# Mutations in an antibody Fv directed against Isthmin-1

The target is Isthmin-1 (ism1) from Danio rerio: LFGVDTDSCERWMNCKSEFLKKYMSKVATDLPSCPCFYPTEVAYSTADVHDANTKRNFRWKDASGPKEKLEIYKPTARYCIRSMLTLESTTLAAQHCCYDDSMKLITRGKGAGTPNLISTEFSADLHYKVDILPWIICKGDWSRYNHARPPNNGQKCAENPQDE

The starting Fv, numbered sequentially along each chain, is: VH: EVQLQQSGPGLVKPSQTLSLTCAISGDSVSSYNAAWNWIRQSPSRGLEWLGKTYYRSKWYNDYAVSVKGRITINPDTSKNQFSLQLNSVTPEDTAVFYCAREPIFGDMKEYFDYWGQGTLVTVSS VL: DIVMTQSPDSLAVSLGERATINCKSSQSVLYSSDDKNYLAWYQQKPGQPPNLLIYWASTRESGVPDRFSGSGSGTDFTLTISSLQAEDVAVYYCQQYYTTPYTFGPGTKVEIK

Co-folded model of the target and the binder:
Amino acid sequence: LFGVDTDSCERWMNCKSEFLKKYMSKVATDLPSCPCFYPTEVAYSTADVHDANTKRNFRWKDASGPKEKLEIYKPTARYCIRSMLTLESTTLAAQHCCYDDSMKLITRGKGAGTPNLISTEFSADLHYKVDILPWIICKGDWSRYNHARPPNNGQKCAENPQDE
Amino acid sequence: EVQLQQSGPGLVKPSQTLSLTCAISGDSVSSYNAAWNWIRQSPSRGLEWLGKTYYRSKWYNDYAVSVKGRITINPDTSKNQFSLQLNSVTPEDTAVFYCAREPIFGDMKEYFDYWGQGTLVTVSS
Amino acid sequence: DIVMTQSPDSLAVSLGERATINCKSSQSVLYSSDDKNYLAWYQQKPGQPPNLLIYWASTRESGVPDRFSGSGSGTDFTLTISSLQAEDVAVYYCQQYYTTPYTFGPGTKVEIK
């Protein structure tokens, strides 16, 4: 692997950027924990949910529509939500949470939500380049990608799915 | 500049398989930023999307319900083309068939910016 | 499936006059999460494939003359040709790309009066 040719995914993931490391740290403190259950209000409007860890309220939008392409990006998820940017936001990031048919947070596996480093509210194009394209280069391997991303199960919701 | 060049027979007998090919220049069939579509047009049904193939983590297909079970769309990365096979055709499948590129980079989504020249396929005894 | 309808079926307009084409979808094509209408307009001349004019309901594709404009939101959309030219004689189609299967309107034929 080394010395002759390198995997383009590994090359991307090994690209050291002090900016990216500092940004990720800010994102981790800025984003809410995912609710352990899908807030059904988002099916009709937005939902205002208090986050105990940050002691702030966050507004959430549904992210389950056909443009989300859950069949590709989150194949075991039935519902997803994203946190909305606010005037209190210190980054451009958005929390991303995905839920199974029983409306329980998916905490691991291919259907688990992936925090957006760039909110789609700010720029869908930058979100694609920063959050999606690296996943594509890594052939859909969220595990290699996610070790460099902030966690989204800060409430320590029950493991889902239970069997991996 | 992206160009799509279609090829394939224009006459197919009922119950046989319709088979068409779309050759791509100026882009790659395996591009992360495009999906590759087949659309047909007939006087009775107008423009009708049939399905697409595209690459993300692997190859994906999405087919219209009206033709699901009869349709297959395959990429060929070595020849930089993609194909349509439609099984068990009837005279009601007679149409002009188009291949089309769907840009999917960023916000540029799922409208068709480049089209092949069209192939009239007649299903008749 | 989202059913697309257009009106009128055909339209005769004098050179230099305004042509207006309406499109309705059976369901909203507005995605609330990004506030975009996933609606496109195409022009098709005889013997040619459709040619993209407008996407996101109101954004002109590169190279499309300023006389073409799109408007509307949700389920009701309009394509306007502000000053009809001879080369605008064609059939015009709306298309939703909110969800698969992507569906097209039946078309509106525009002719010179």

All structures and outcomes described here are computed predictions, and none is an experimental measurement.

## Heavy Ser57→Asp + Phe105→Asn + Glu110→Lys

With these mutations in place, predicted binding falls sharply. In the parent sequence, heavy Ser57 lies against target Trp135 and Lys139, heavy Phe105 meets target Tyr128, and heavy Glu110 forms salt bridges with target Lys67 and Lys69. The mutant cannot be placed reliably. Reversing a charge beside lysines is a plausible cause, although the lost aromatic ring may also matter.

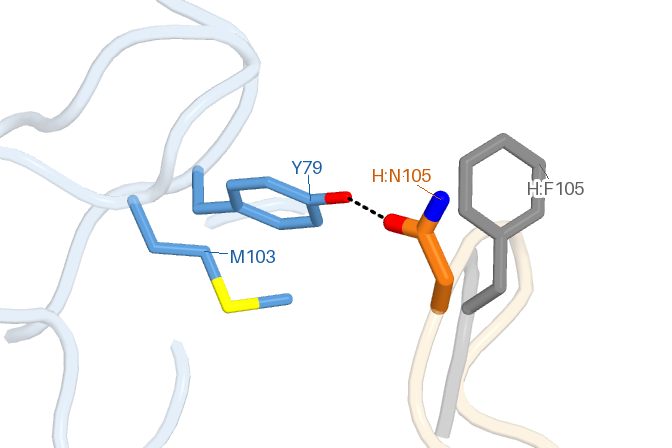
Heavy Phe105→Asn with target Tyr79 and Met103, the parent overlaid on the mutant pose (old side chain gray, new orange, target residues blue). Dashes in these pictures mark polar contacts in a single prediction; the description keeps to bonds found in a majority of the models.

## Heavy Asn33→Tyr + Glu102→Asp + Pro103→Thr

If these mutations are applied, binding is expected to go up, and the mutant becomes the parent sequence. Heavy residue 33, in CDR-H1, trades a hydrogen bond to target Tyr128 for packing against Tyr128 and Leu133. Heavy residues 102 and 103 make no stable contact before or after, but may reshape CDR-H3: heavy Asp107 gains packing and a hydrogen bond with target Tyr73, and heavy Lys109 pairs with target Asp125. The contributions cannot be separated.

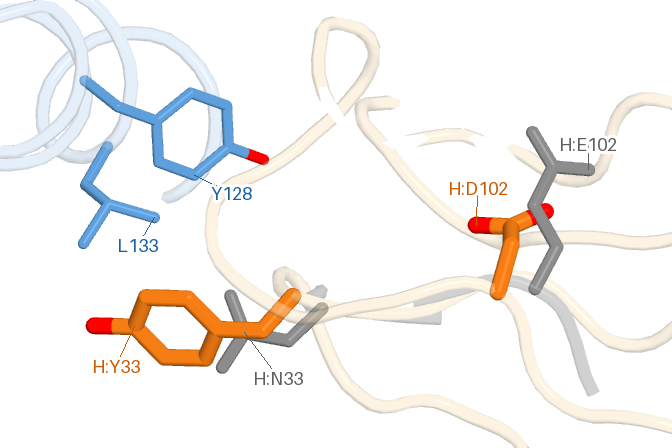
Heavy Asn33→Tyr + Glu102→Asp with target Tyr128 and Leu133.

## Heavy Tyr33→Asn + heavy Phe105→Tyr + light Thr100→Arg

This mutant's modelled engagement remains about steady, and the parent sequence is kept. Heavy Asn33 recovers its hydrogen bond at the expense of the tyrosine's packing. Where heavy Phe105 touches only target Lys129, tyrosine reaches Asp125, Tyr128 and Lys129, hydrogen bonding to the charged pair.

Unlike the threonine it replaces, light Arg100 contacts the target, forming a salt bridge with Glu71 but also meeting the like-charged Lys69. Elsewhere, heavy Asp107 gains a salt bridge and heavy Lys109 loses one. Gains and losses may roughly cancel.

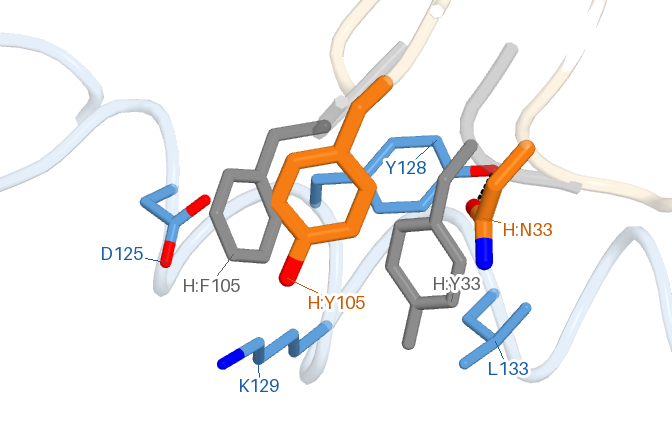
Heavy Phe105→Tyr + Tyr33→Asn with target Asp125, Tyr128, Lys129 and Leu133.

## Heavy Tyr33→Asn + Lys58→Glu + Phe105→Tyr

In the prediction, this combination appears neutral, and it is not carried forward. Heavy Asn33 only grazes target Tyr128 and Leu133, whereas heavy Tyr105 adds packing with target Tyr128 and a hydrogen bond to Lys129, perhaps in compensation. Heavy residue 58 makes no lasting contact with either charge.

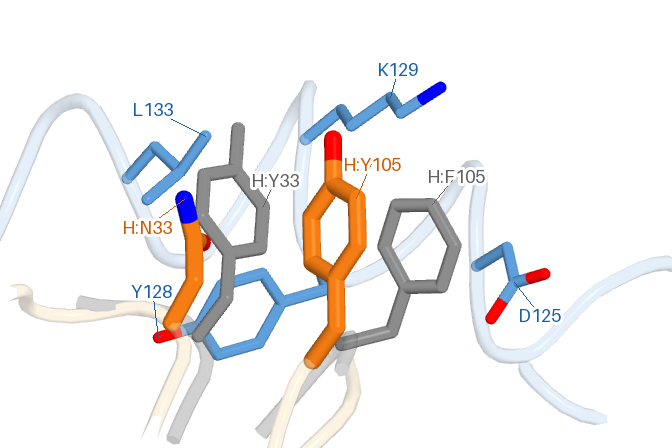
Heavy Phe105→Tyr + Tyr33→Asn, drawn with target Asp125, Tyr128, Lys129 and Leu133.

## Heavy Tyr33→Leu

With leucine in place, predicted binding rises slightly, giving a new parent sequence. The smaller side chain only brushes target Tyr128 and Leu133, against which the tyrosine packs. The contacts do not explain the gain, but the result suggests that an aromatic ring is dispensable here.

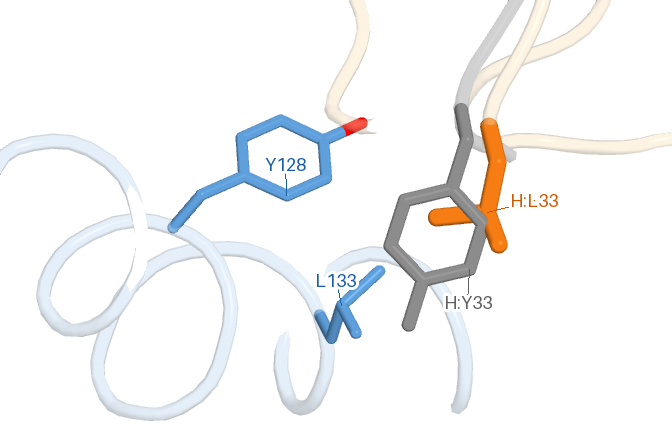
Heavy Tyr33→Leu with target Tyr128 and Leu133.

## Heavy Gly106→Trp + heavy Asp107→Arg + light Asp34→Tyr

If these mutations are made, binding is expected to drop steeply, so the parent sequence stands. In that parent, heavy Gly106 skims target Tyr128, heavy Asp107 rests against target Lys69 and hydrogen bonds to Tyr73, and light Asp34 has no regular partner. The mutant has no dependable pose. Tryptophan may not fit a loop shaped around glycine, and arginine could be repelled by target Lys69.

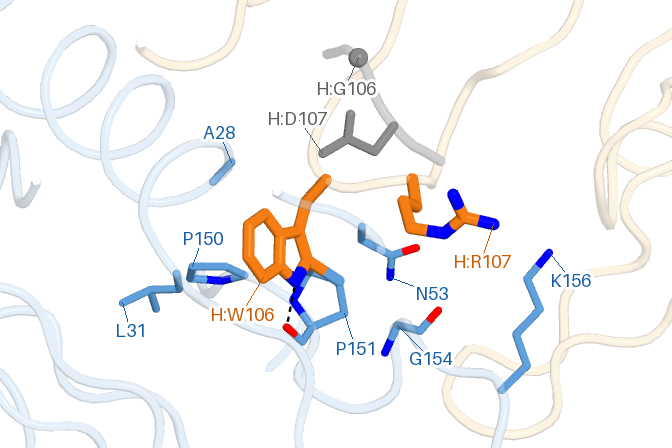
Heavy Gly106→Trp + Asp107→Arg, the parent overlaid on the mutant pose, with target residues including Leu31, Asn53, Pro150 and Lys156.

## Heavy Leu33→Asn + Ala34→Tyr + Phe105→Tyr

This mutant's computed engagement intensifies slightly, and it becomes the parent sequence. Heavy residue 33 remains marginal to the interface. Heavy Tyr105 keeps the phenylalanine's packing with target Asp125, Tyr128 and Lys129 and adds a hydrogen bond to Lys129. Heavy Arg56 gains contacts with target Tyr73 and Tyr128, while heavy Met108 loosens from target Ala124.

Neither alanine nor tyrosine at heavy 34 touches the target consistently. However, the earlier mutants combining heavy Asn33 and Tyr105 are neutral, which hints that Tyr34 helps indirectly, perhaps by supporting neighbouring loops.

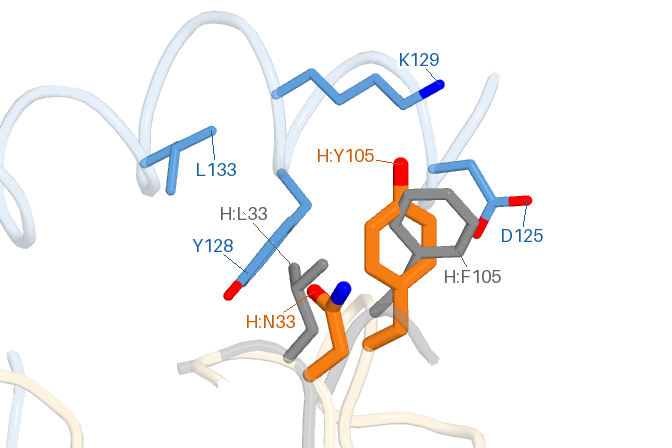
Heavy Phe105→Tyr + Leu33→Asn with target Asp125, Tyr128, Lys129 and Leu133.

## Heavy Tyr34→Ala + Met108→Arg

In the prediction, this pair appears to compromise binding severely, and it is discarded. Heavy Met108 lies at the fringe of target Lys67 and Ala124 in the parent sequence, so arginine could bring like charges together. Removing heavy Tyr34 may also cost internal support. Without a trustworthy pose, both explanations remain conjecture.

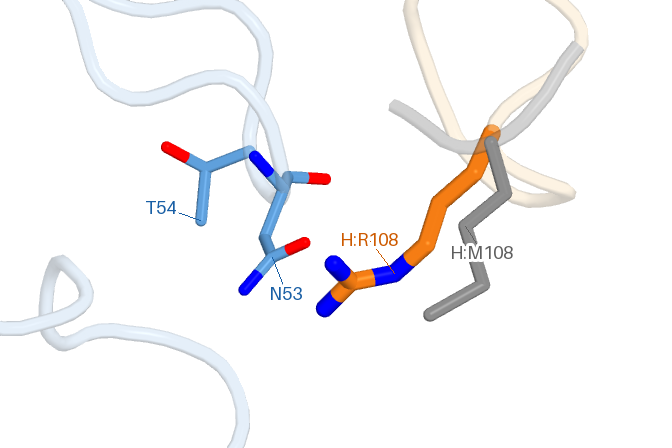
Heavy Met108→Arg with target Asn53 and Thr54, the parent overlaid on the mutant pose.

## Heavy Tyr34→Ala + Asp107→Thr + Met108→Trp

With these mutations in place, predicted binding probably falls, and the parent sequence is retained. Heavy Trp108 makes more contact than methionine, lying against target Lys67 and Thr120 and hydrogen bonding to the Lys67 backbone. However, heavy Thr107 loses the aspartate's hold on target Lys69 and Tyr73, and heavy Arg56 and Tyr105 disengage from target Tyr128. These losses may outweigh the gain. Heavy residue 34 still has no stable contact.

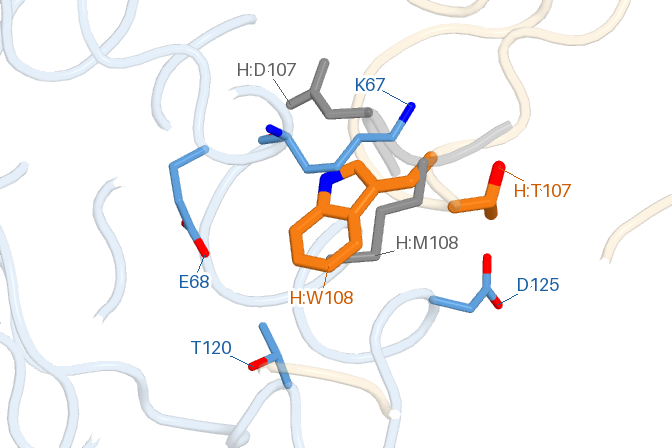
Heavy Asp107→Thr + Met108→Trp with target Lys67, Glu68, Thr120 and Asp125, the parent overlaid on the mutant pose.

## Heavy Asp107→Glu + Met108→Trp

If this pair is introduced, binding is expected to go down sharply, and the parent sequence is unchanged. No reliable pose emerges, so new contacts cannot explain the result. Glutamate preserves the charge at heavy 107 but adds a methylene, which may fit poorly near target Lys69 and Tyr73, especially beside a bulky tryptophan.

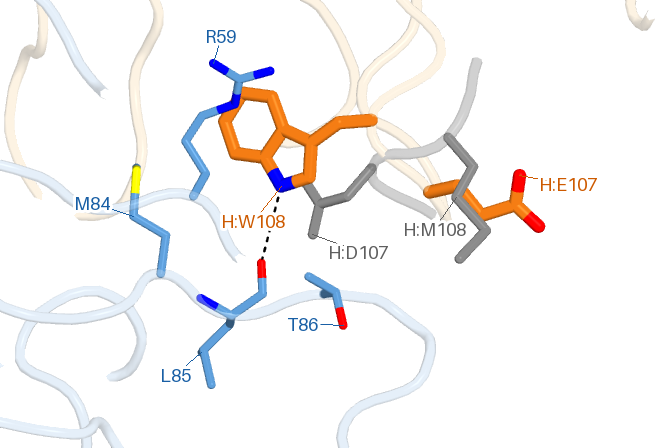
Heavy Met108→Trp + Asp107→Glu with target Arg59, Met84, Leu85 and Thr86, the parent overlaid on the mutant pose.

## Heavy Tyr34→Ala + Asp107→Val + Met108→Trp

This mutant's modelled engagement fades, and it is set aside. The side chain of heavy Val107 cannot reproduce the aspartate's hydrogen bond to target Tyr73 and only grazes Lys67. Heavy Trp108 settles against that lysine, while light Tyr98 loses contact with it and heavy Arg56 stops packing against target Tyr73. Heavy Ala34 has no steady partner. Again, the tryptophan's contact seems insufficient to offset losses elsewhere.

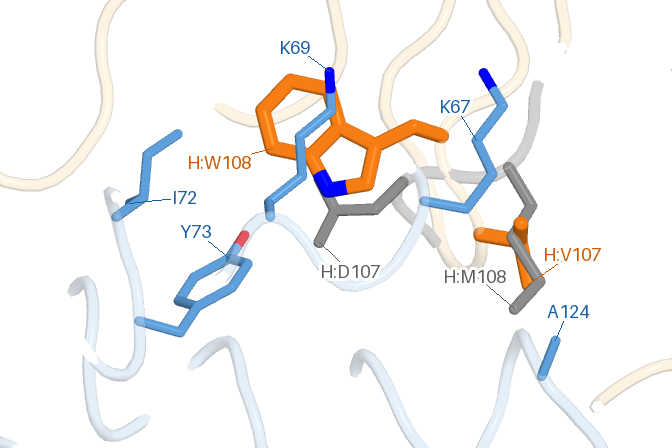
Heavy Met108→Trp + Asp107→Val with target Lys67, Lys69, Ile72, Tyr73 and Ala124.

## Heavy Thr103→Glu + Met108→Trp

In the prediction, this pair appears to boost binding, and it enters the parent sequence. In place of methionine's glancing contacts, heavy Trp108 packs against target Lys69, Ile72 and Tyr73, and its backbone hydrogen bonds to Lys67. A broad indole ring suits this aliphatic and aromatic surface. Heavy Asn33, Tyr55 and Arg56 gain contacts with target Tyr128, Ile136 and Trp135, respectively, although Arg56 releases Tyr128. Heavy Lys52 also no longer lies close to the like-charged target Lys69.

Heavy residue 103 makes no stable contact in either form. Unlike the earlier tryptophan mutants, this one both carries heavy Glu103 and keeps Asp107, and either could help orient the ring.

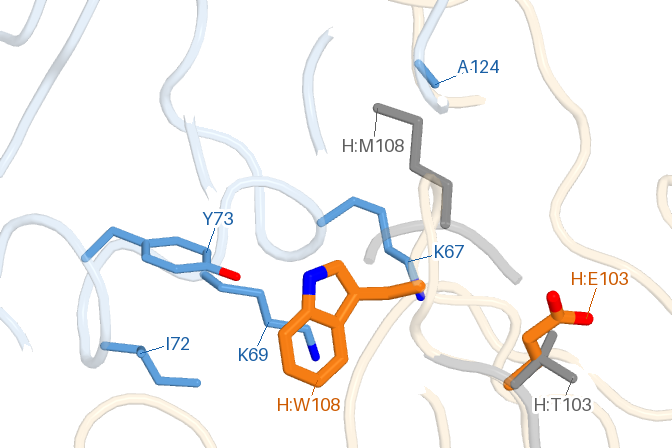
Heavy Met108→Trp + Thr103→Glu with target Lys67, Lys69, Ile72, Tyr73 and Ala124.

## Light Tyr38→Glu

With glutamate at this CDR-L1 position, predicted binding falls, and the tyrosine is kept. Both residues lie against target Lys67, and glutamate even adds a salt bridge. Yet light Tyr31 loses its hydrogen bond to the target Gly65 backbone and its packing with Glu68, and heavy Lys52 again approaches target Lys69. The ring probably organizes its surroundings in a way that an extra charge pair cannot replace.

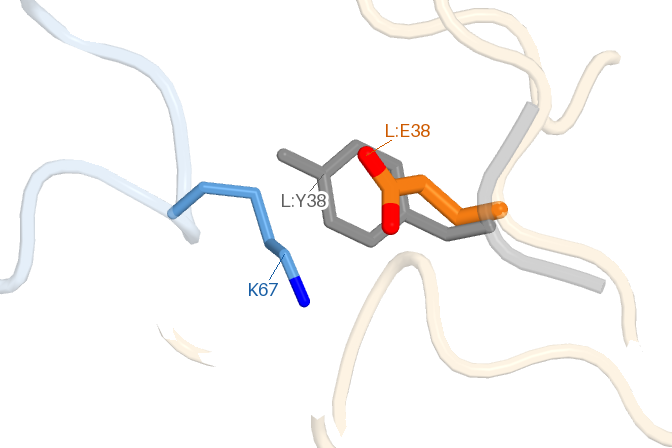
Light Tyr38→Glu with target Lys67.

## Heavy Tyr34→Ala + Glu103→Thr + Asp107→Ser

If these mutations are applied, binding is expected to drop greatly, and they are not adopted. Heavy residues 34 and 103 lack steady contacts throughout, while heavy 107 moves from brushing target Ala124 to packing against Tyr128. Heavy Trp108 shifts onto target Lys67 and Thr120, and heavy Asn33, Tyr55 and Arg56 lose contacts with target Tyr128, Ile136 and Ile72, respectively. Residues with little direct contact thus seem to govern how others are presented.

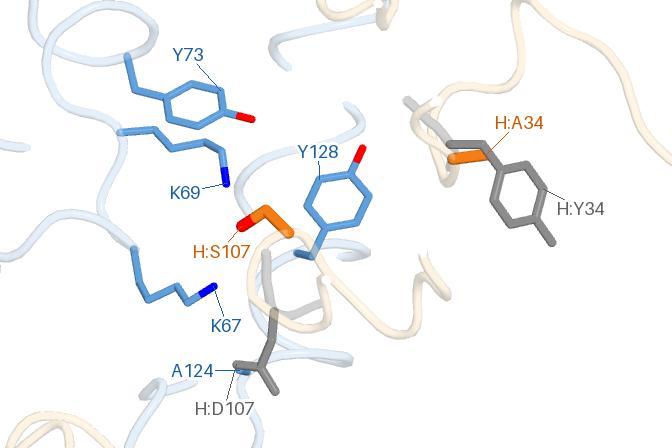
Heavy Asp107→Ser + Tyr34→Ala with target Lys67, Lys69, Tyr73, Ala124 and Tyr128.

## Heavy Ala34→Tyr + Glu102→Asp + Pro103→Glu + Phe105→Tyr + Met108→Trp

The best design overall is the heavy Thr103→Glu + Met108→Trp mutant, which differs from the start by these five mutations. Its interface is modelled with confidence, and its predicted binding is far better than that of the starting Fv.

Its sequence is: VH: EVQLQQSGPGLVKPSQTLSLTCAISGDSVSSYNYAWNWIRQSPSRGLEWLGKTYYRSKWYNDYAVSVKGRITINPDTSKNQFSLQLNSVTPEDTAVFYCARDEIYGDWKEYFDYWGQGTLVTVSS VL: DIVMTQSPDSLAVSLGERATINCKSSQSVLYSSDDKNYLAWYQQKPGQPPNLLIYWASTRESGVPDRFSGSGSGTDFTLTISSLQAEDVAVYYCQQYYTTPYTFGPGTKVEIK

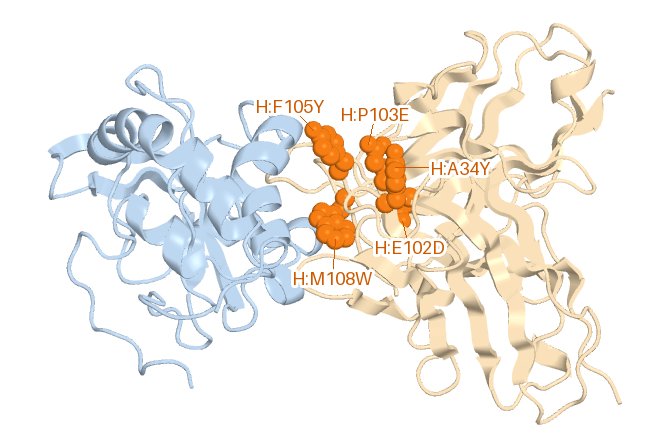
The whole final complex, with the target pale blue, the binder pale orange and side chains that differ from the start as orange spheres.

The predictions favor aromatic packing across the target's nonpolar surface: heavy Trp108, Tyr54 and Tyr60 at Ile72, heavy Tyr32 and Tyr55 at Ile136, and tyrosine or phenylalanine at heavy 105 near Tyr128. Heavy Arg56 supplies a long side chain that spans target Ile72 and Ile136 and hydrogen bonds to Tyr73. Around target Lys67 and Lys69, they favor an acidic heavy Glu110, with light Tyr31, Tyr38 and Tyr98 covering the target stretch from Gly65 to Glu68.

They also favor keeping heavy Tyr34, Glu103 and Asp107 together, apparently for loop support, whereas heavy 33 tolerates asparagine, leucine or tyrosine. Every mutant that replaces heavy Asp107 or removes Tyr34 fares worse or probably worse, although none isolates either change. Positive charge at heavy 107, 108 or 110, likewise tested only in combination, is disfavored, as is trading the ring of light Tyr38 for a salt bridge.